Designing a small protein binder for the endoribonuclease YoeB

This site on YoeB, a bacterial toxin that cleaves RNA, poses a mixed chemical problem. Nonpolar and aromatic side chains lie among arginines, lysines and a few acids, on helices next to a strand. A binder has to cover the greasy parts while leaving the charged and polar groups either a partner or access to water.

Target sequence: MKWKILIEDSAEKDLVRFRRRDRKLYTKCFDLIRDIAKDPRTGIGKPERLRYHAAESWSRRVSEEHRLIYWINSAEQTVIVTSCYSHYGEH

Starting binder sequence: MTEEERERLRRRMLEFLDELEREYPELKKHVDKIRRDLDDDDFMRALYELVKGDDDFLDLMKNPGFTFFFLIMGALIDDDDFEEFERYRRR

Co-folded model of the target and the binder:
């Protein structure tokens, strides 16, 4: 089953930042997105459901420091990617 | 990557580039440069590493605004070309 992927402006900005700083992590983000489009709830990057969100939100690991954050709109068969240069732990 | 996979991928990319040029005629110079890159073995190998010949993933490049296509090309083209694409895409 194929899921549509939408990249929000915030996630696009994060991807451009990866492109400037670390082409390996830029490429990793595409590996994650490709896998999400197949099944957004299982796959590579240790998918984890995020608590305290109104929408069904998940994360996958880009690196030790960075997570790809997305939410799932099951009614529209669509995944919305919101960020990927986010601070893991934000501490 | 087999020669058959390479030729199929090139054909899919040429289709995307034709559509992009129709939508954004002002990008013709940049589109033509990518068309020439599709004859480059190293470029095609790098492209294959990103998309793997995954038909479902390649279909994501048809999403509105060509966002996914531009981001994929961002892994493969130089900084000056990428910044030019980003500027025109957001007009």
């Amino acid at each position: 089953m194929k899921w549509k992927i939408l990249i929000e402006d915030s996630a696009e900005k994060d991807l451009v930042r990866f492109r400037r700083r670390d082409r390996k992590l830029y490429t990793k983000c595409f590996d994650l997105i490709r896998d999400i489009a197949k099944d957004p709830r299982t796959g590579i990057g240790k998918p984890e459901r995020l608590r305290y969100h109104a929408a069904e939100s998940w994360s996958r690991r880009v690196s030790e420091e960075h997570r790809l954050i997305y939410w799932i709109n099951s009614a529209e068969q669509t995944v919305i990617v919101t960020s990927c240069y986010s601070h893991y732990g934000e501490h | 990557m087999t020669e058959e996979e390479r030729e199929r991928l090139r054909r899919r990319m040429l289709e995307f580039l034709d559509e992009l040029e129709r939508e954004y005629p002002e990008l013709k110079k940049h589109v033509d440069k990518i068309r020439r890159d599709l004859d480059d073995d190293d470029f095609m190998r790098a492209l294959y590493e990103l998309v793997k010949g995954d038909d479902d993933f390649l279909d994501l490049m048809k999403n509105p605004g060509f966002t996914f296509f531009f981001l994929i090309m961002g892994a493969l083209i130089d900084d000056d070309d990428f910044e030019e694409f980003e500027r025109y895409r957001r007009r």

All structures and binding effects described here are computed, and none is measured.

The starting binder rests Phe68, Leu71 and Ile72 of its fifth helix on the target's Phe30, with charge pairs farther out. Each design makes one or more substitutions in the best design so far, initially this starting sequence. Substituted residues always belong to the binder.

1. Lys52 to Trp and Asp54 to Gln, both in a loop, give a variant predicted to be a worse binder than the starting design. Originally, Lys52 grazes the target's Arg34, while Asp54 lies against that arginine and forms a salt bridge with the target's Lys38. Neutral glutamine cannot form that bridge, which may contribute, but the variant has no reliable pose to inspect. Both substitutions are dropped.

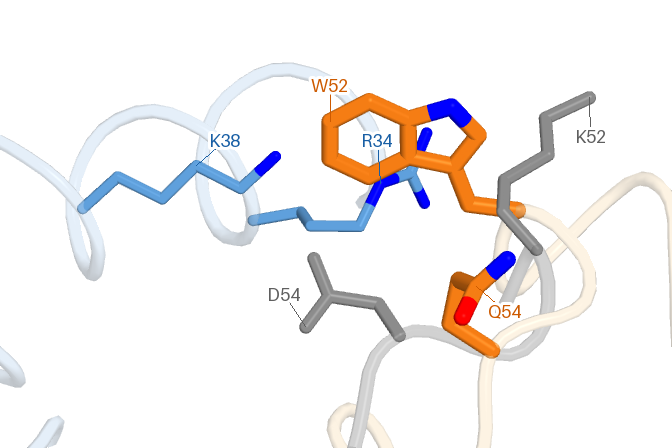
Lys52 to Trp and Asp54 to Gln, laid onto the earlier pose near the target's Arg34 and Lys38, with old side chains gray, new ones orange and target residues blue. Each close-up shows one of several predicted models, with close polar atoms joined by dashes; the text counts only contacts that most of the models share.

2. With Asp79 to Tyr, in the sixth helix, the binder is predicted to lose a great deal of affinity. The aspartate forms salt bridges with the target's Arg19 and Arg23, and its replacement leaves no dependable pose. Since nothing else changes, a compact negative charge between these arginines is probably important. Asp79 stays.

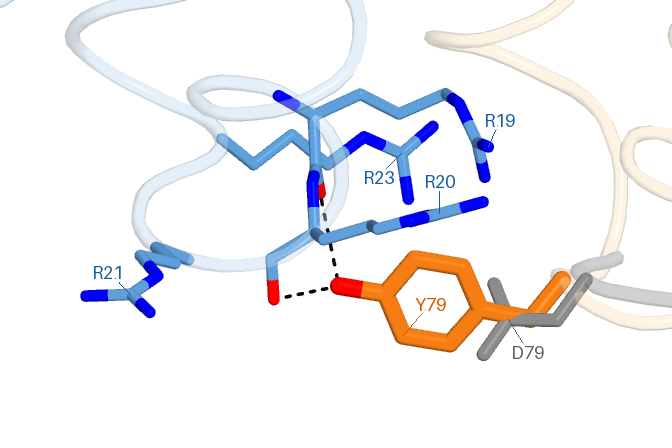
Asp79 to Tyr, with the target's Arg19, Arg20, Arg21 and Arg23.

3. With Ile72 to Phe, Ala75 to Arg and Asp78 to Leu included, the binder is expected to fall far short of the starting design. In the fifth helix, Ile72 sits on the target's Phe30 and Ala75 on its Tyr26, while Asp78, in the next loop, brushes its Arg19. Added bulk and a more positive charge near target arginines could both hurt, but the new pose is too uncertain to tell. None is kept.

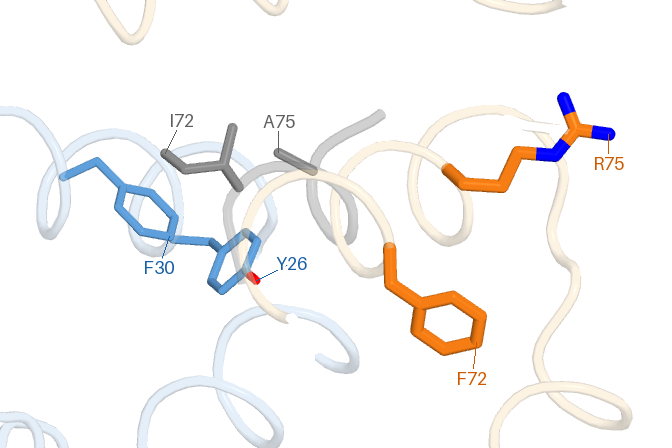
Ala75 to Arg and Ile72 to Phe, laid onto the earlier pose beside the target's Tyr26 and Phe30.

4. Phe57 to Glu, in the fourth helix, and Arg89 to Glu, in the sixth, are together expected to weaken binding. Phe57 lies against the target's Arg34, and Arg89 pairs with the target's Glu12. No convincing pose emerges, though one substitution removes a nonpolar surface and the other could turn attraction into repulsion. Both are discarded.

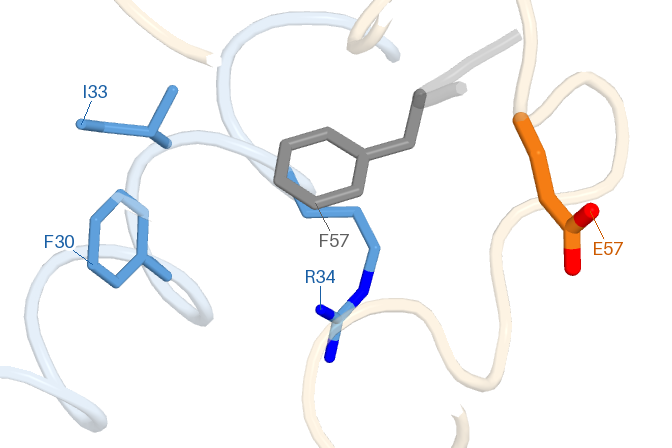
Phe57 to Glu, laid onto the earlier pose near the target's Phe30, Ile33 and Arg34.

5. Phe57 to Ile, Phe68 to Leu and Leu71 to Val yield a predicted worse binder than the starting design. Besides Phe57 on the target's Arg34, this alters Phe68, which covers the target's Phe30 and Ile33, and Leu71, which touches its Leu15 and Phe30. All three replacements are smaller and may underfill the interface, although the variant cannot be placed with confidence. The starting design stands.

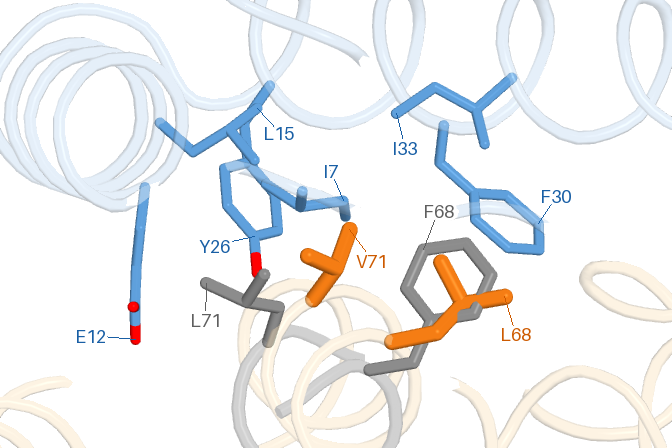
Leu71 to Val and Phe68 to Leu, with target residues including Leu15, Tyr26, Phe30 and Ile33.

6. With His30 to Phe, in the second helix, and Val51 to Gly, in the third, the binder is predicted to gain affinity. Binder position 30 has no stable target contact either way. Val51 only skims the target's Arg34, whereas Gly51 hydrogen bonds to it through the backbone, perhaps because losing the side chain allows a closer approach. The binder's Leu50 and Leu60 lose contact with the target's Thr27 and Ile5, respectively. Neither substitution is isolated, and both carry forward.

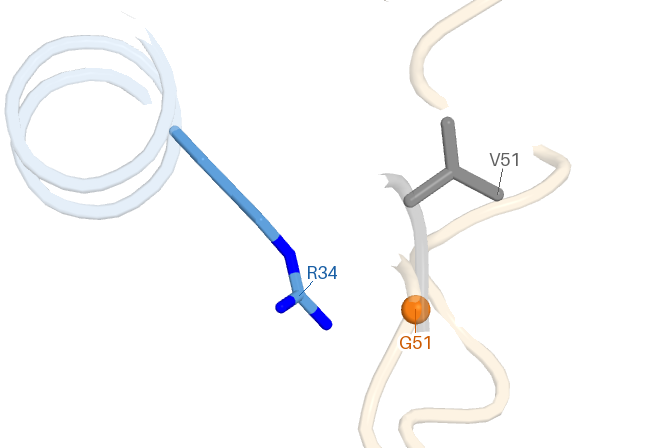
Val51 to Gly beside the target's Arg34.

7. With Lys29 to Arg, Lys52 to Phe and Ala75 to Leu, the binder is expected to underperform the best design so far. Position 29, in the second helix, stays out of contact. Leu75 reaches the target's Tyr26, Thr27 and Phe30, but lacks Ala75's backbone hydrogen bond to the target's Arg23. Phe52 gives up the salt bridge that Lys52 now makes with the target's Asp31, and the binder's Asp56 loses its bridge to the target's Lys2. The extra nonpolar contact apparently does not repay these losses, and the set is dropped.

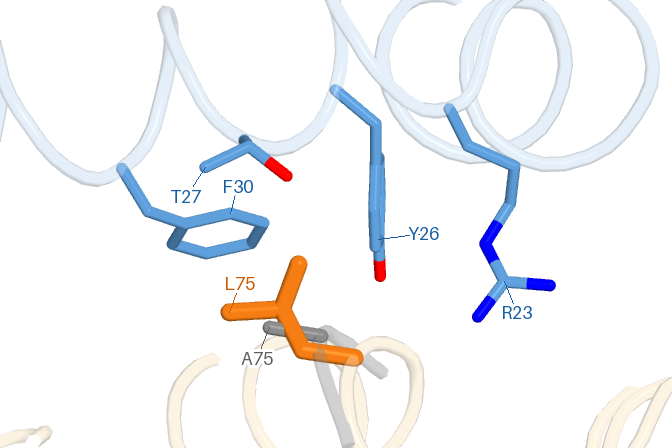
Ala75 to Leu, with the target's Arg23, Tyr26, Thr27 and Phe30.

8. Glu86 to Gln, in the sixth helix, is expected to leave binding about as it is. The glutamate only just reaches the target's Val16 and Arg20, and glutamine retains the light touch on Val16. The charge at this peripheral position seems to contribute little. Glu86 remains.

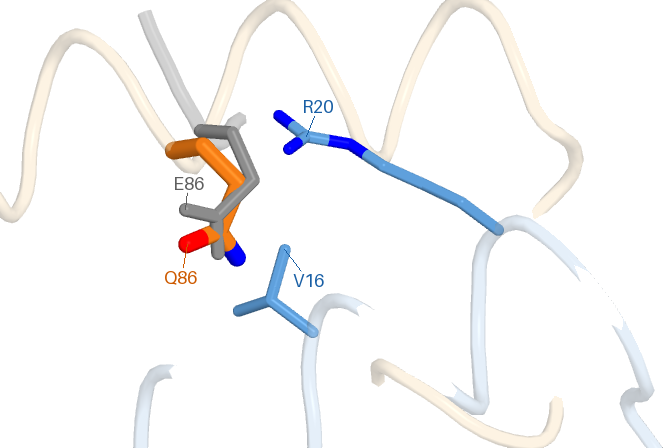
Glu86 to Gln near the target's Val16 and Arg20.

9. Gly51 to Thr, Lys52 to Arg and Leu76 to Glu make a variant predicted to bind far worse than the best design so far. Gly51 offers its backbone to the target's Arg34, Lys52 sits between that like charge and the target's Asp31, and Leu76, in the fifth helix, grazes the target's Arg23. Threonine restores a branched side chain like the earlier valine and might obstruct the approach to Arg34. Without a trustworthy pose this is conjecture, and none is kept.

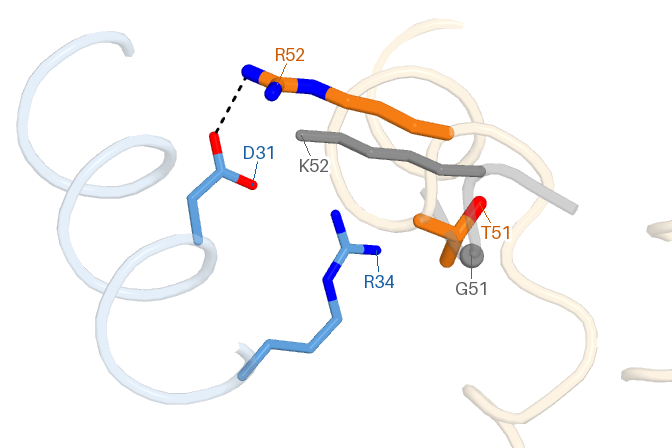
Lys52 to Arg and Gly51 to Thr, with the target's Asp31 and Arg34.

10. With Ile34 to Met, Leu60 to Ile and Pro64 to Asn, the binder is predicted to gain a great deal of affinity. Pro64, in the loop before the fifth helix, simply rests on the target's Lys4. Asn64 hydrogen bonds to the backbone of the target's Trp3 and Ile5 and packs against its Lys4 and Ile5. An amide suits a strand edge because it can both donate and accept hydrogen bonds. In the fourth helix, Ile60 trades the target's Arg34 for its Ala37 and Lys38, while binder position 34, in the second helix, remains out of contact. The credit cannot be divided, and all three carry forward.

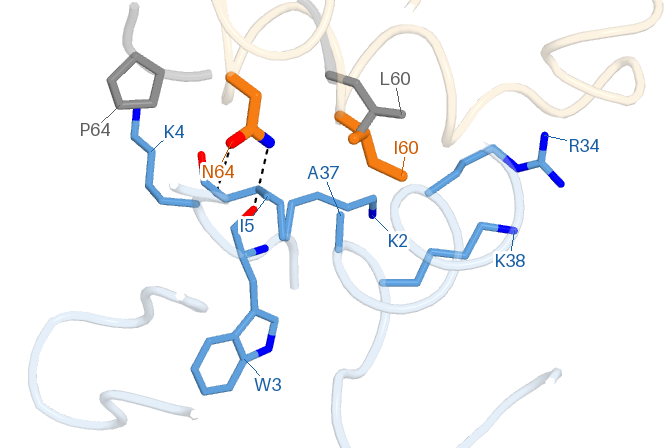
Leu60 to Ile and Pro64 to Asn, with target residues including Trp3, Lys4, Ile5, Ala37 and Lys38.

11. With Phe57 to Ile, Ile77 to Asp and Glu86 to Tyr included, the binder is expected to track the best design so far closely. Ile57 keeps contact with the target's Arg34 but loses its Phe30. Loop residue 77 still hydrogen bonds to the target's Arg19 through the backbone, which needs no particular side chain. Tyr86 touches the target's Glu12 as well as Val16, and the binder's Arg90 gains a salt bridge to the target's Asp9. Gains and losses may cancel, and the set is not adopted.

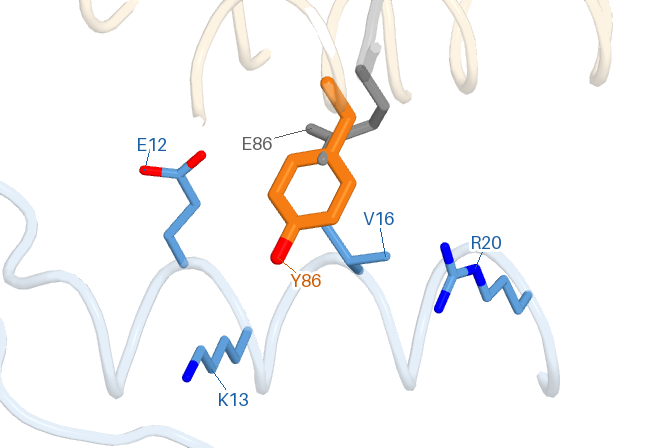
Glu86 to Tyr, with the target's Glu12, Lys13, Val16 and Arg20.

12. Asn64 to Ala and Asp78 to Arg are expected to weaken binding greatly. Position 78 barely reaches the target's Arg19 with either side chain. Alanine, however, loses all of Asn64's steady contacts with the target's Trp3, Lys4 and Ile5, and the binder's Asn63 and Thr67 also lose hydrogen bonds to this stretch. This suggests that Asn64 anchors a network, although the charge reversal at 78 could contribute. Both are rejected.

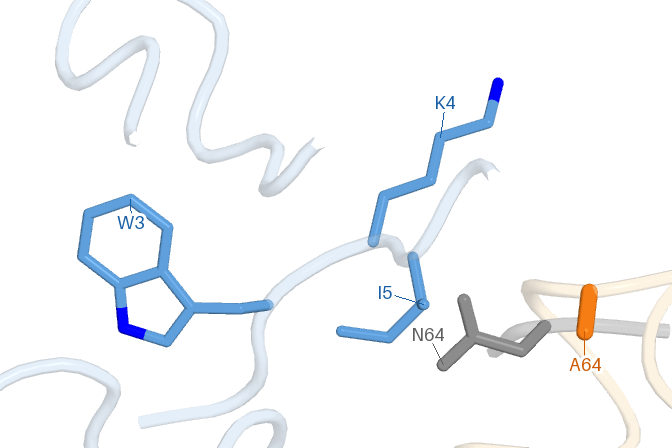
Asn64 to Ala beside the target's Trp3, Lys4 and Ile5.

13. The Asp56 to Tyr variant, altered in the fourth helix, is a predicted worse binder than the best design so far. Both side chains lie against the target's Lys2 and Lys38, and tyrosine adds hydrogen bonds to the backbone of its Met1 and Lys38. The binder's Ile60 loses touch with Lys2. A negative charge near these target lysines may be worth more than the new bonds. Asp56 stays.

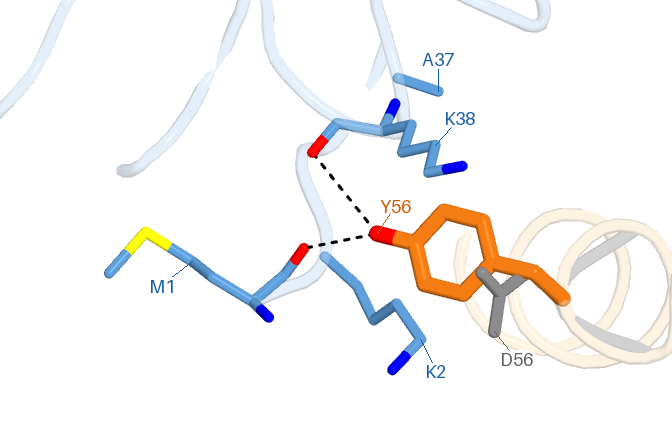
Asp56 to Tyr, with the target's Met1, Lys2, Ala37 and Lys38.

14. With Asn63 to Gln, Leu71 to Trp and Arg89 to Gln, the binder is predicted to lose much affinity. At the end of the fourth helix, the longer Gln63 misses the hydrogen bonds Asn63 makes with the target's Trp3 and Lys4. Trp71 leaves the target's Phe30 and Ile33 for its Glu12, Leu15 and Val16, and Gln89 cannot form the salt bridge to Glu12. Three regions are disturbed at once, so no single cause stands out. All three are dropped.

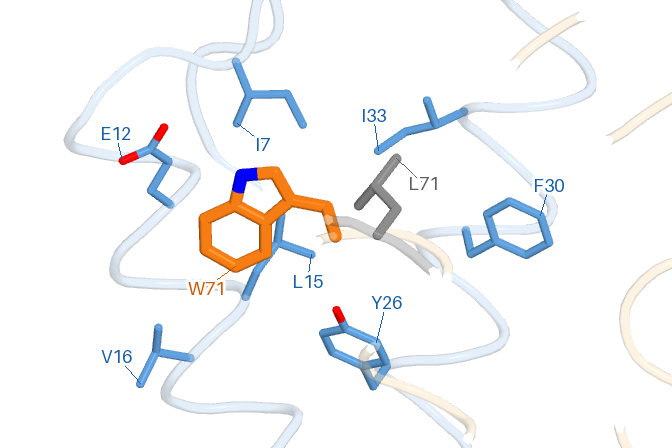
Leu71 to Trp, with target residues including Ile7, Glu12, Leu15, Val16, Phe30 and Ile33.

15. With Asp56 to Glu, Ile72 to Leu and Ile77 to Met included, the binder is expected to outbind the best design so far. Glu56 preserves the negative charge and the contact with the target's Lys38, though it leaves Lys2. Leu72 stays on the target's Phe30, and Met77 hydrogen bonds through its backbone to the target's Arg23 as well as Arg19. These conservative changes may refine the fit, but none is tested alone. All carry forward.

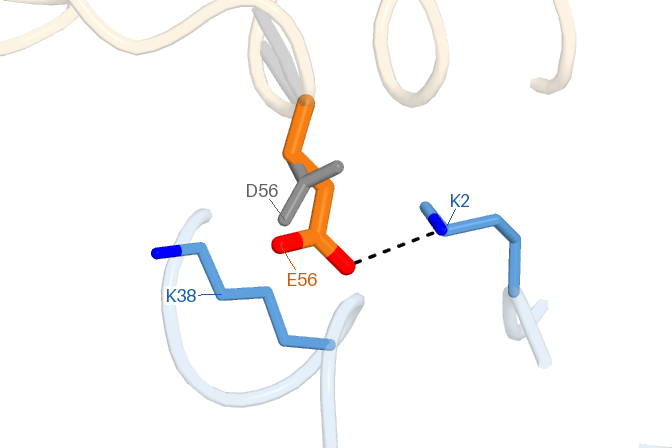
Asp56 to Glu, with the target's Lys2 and Lys38.

16. Thr67 to Ile, Leu71 to Tyr and Glu86 to Asp are expected to weaken binding sharply. In the fifth helix, Ile67 lacks the hydroxyl with which threonine bonds to the backbone of the target's Ile5. Tyr71 contacts the target's Tyr26 and Phe30, but loses leucine's packing on Ile7 and Ile33 and its backbone hydrogen bond to Tyr26. Asp86 gains a salt bridge with the target's Arg20, which apparently cannot compensate. None is kept.

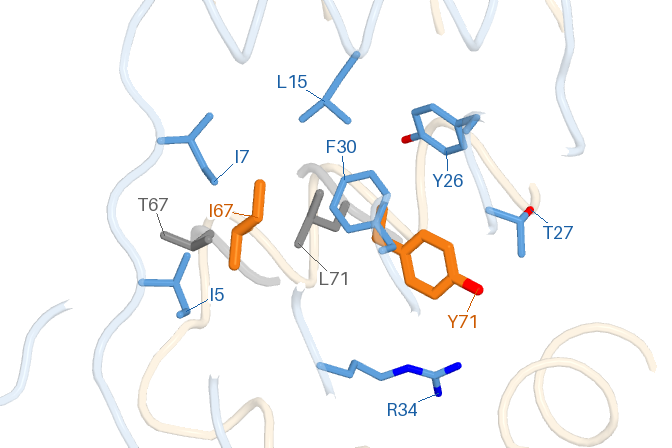
Leu71 to Tyr and Thr67 to Ile, with target residues including Ile5, Ile7, Tyr26 and Phe30.

17. The Asp37 to Asn variant, altered in the second helix, is predicted to be a better binder than the best design so far. Neither side chain touches the target steadily, so the contacts do not explain the result. Removing the charge might affect the binder's own fold. The substitution is kept.

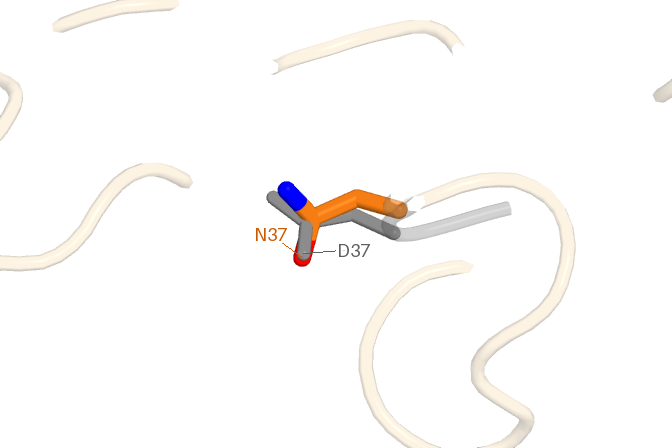
Asp37 to Asn, with no target residue close enough to be drawn.

Design 17 is the best overall, with a confidently modelled interface and predicted binding far better than at the start. It carries His30 to Phe, Ile34 to Met, Asp37 to Asn, Val51 to Gly, Asp56 to Glu, Leu60 to Ile, Pro64 to Asn, Ile72 to Leu and Ile77 to Met.

Final binder sequence: MTEEERERLRRRMLEFLDELEREYPELKKFVDKMRRNLDDDDFMRALYELGKGDDEFLDIMKNNGFTFFFLLMGALMDDDDFEEFERYRRR

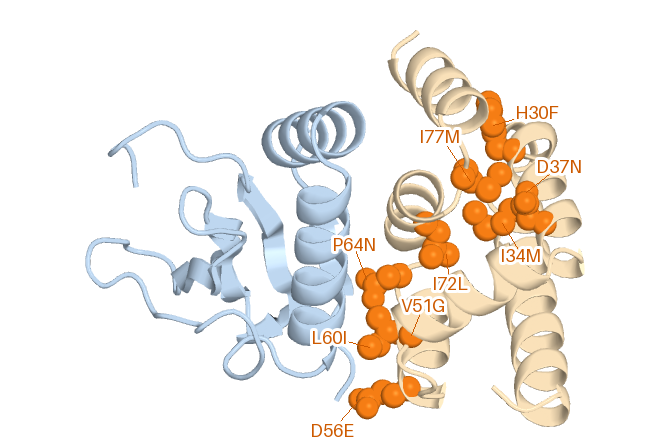
The whole final complex, with the target pale blue, the binder pale orange and side chains that differ from the start as orange spheres.

The predictions favor a nonpolar center, with the binder's Phe57, Phe68, Leu71 and Leu72 around the target's Phe30 and Ile33. Leucine appears to suit position 71, since designs with valine, tryptophan or tyrosine there all fare worse, though always alongside other substitutions. Next to this center, the predictions favor short polar side chains, the binder's Asn63, Asn64 and Thr67, hydrogen bonding to the target's backbone from Trp3 to Ile5.

Farther out, they favor acids at binder position 79, facing the target's Arg19 and Arg23, and at 56, near its Lys38. The better designs also retain the binder's Arg89 opposite the target's Glu12, and small residues at binder positions 51 and 75, where the backbone meets target arginines. Positions 77 and 86 appear more tolerant. The changes to avoid, on these predictions, are replacing the acids at 56 and 79 with aromatic rings, removing the hydrogen bonds to the target's strand, and adding bulk at the center merely to make new contacts.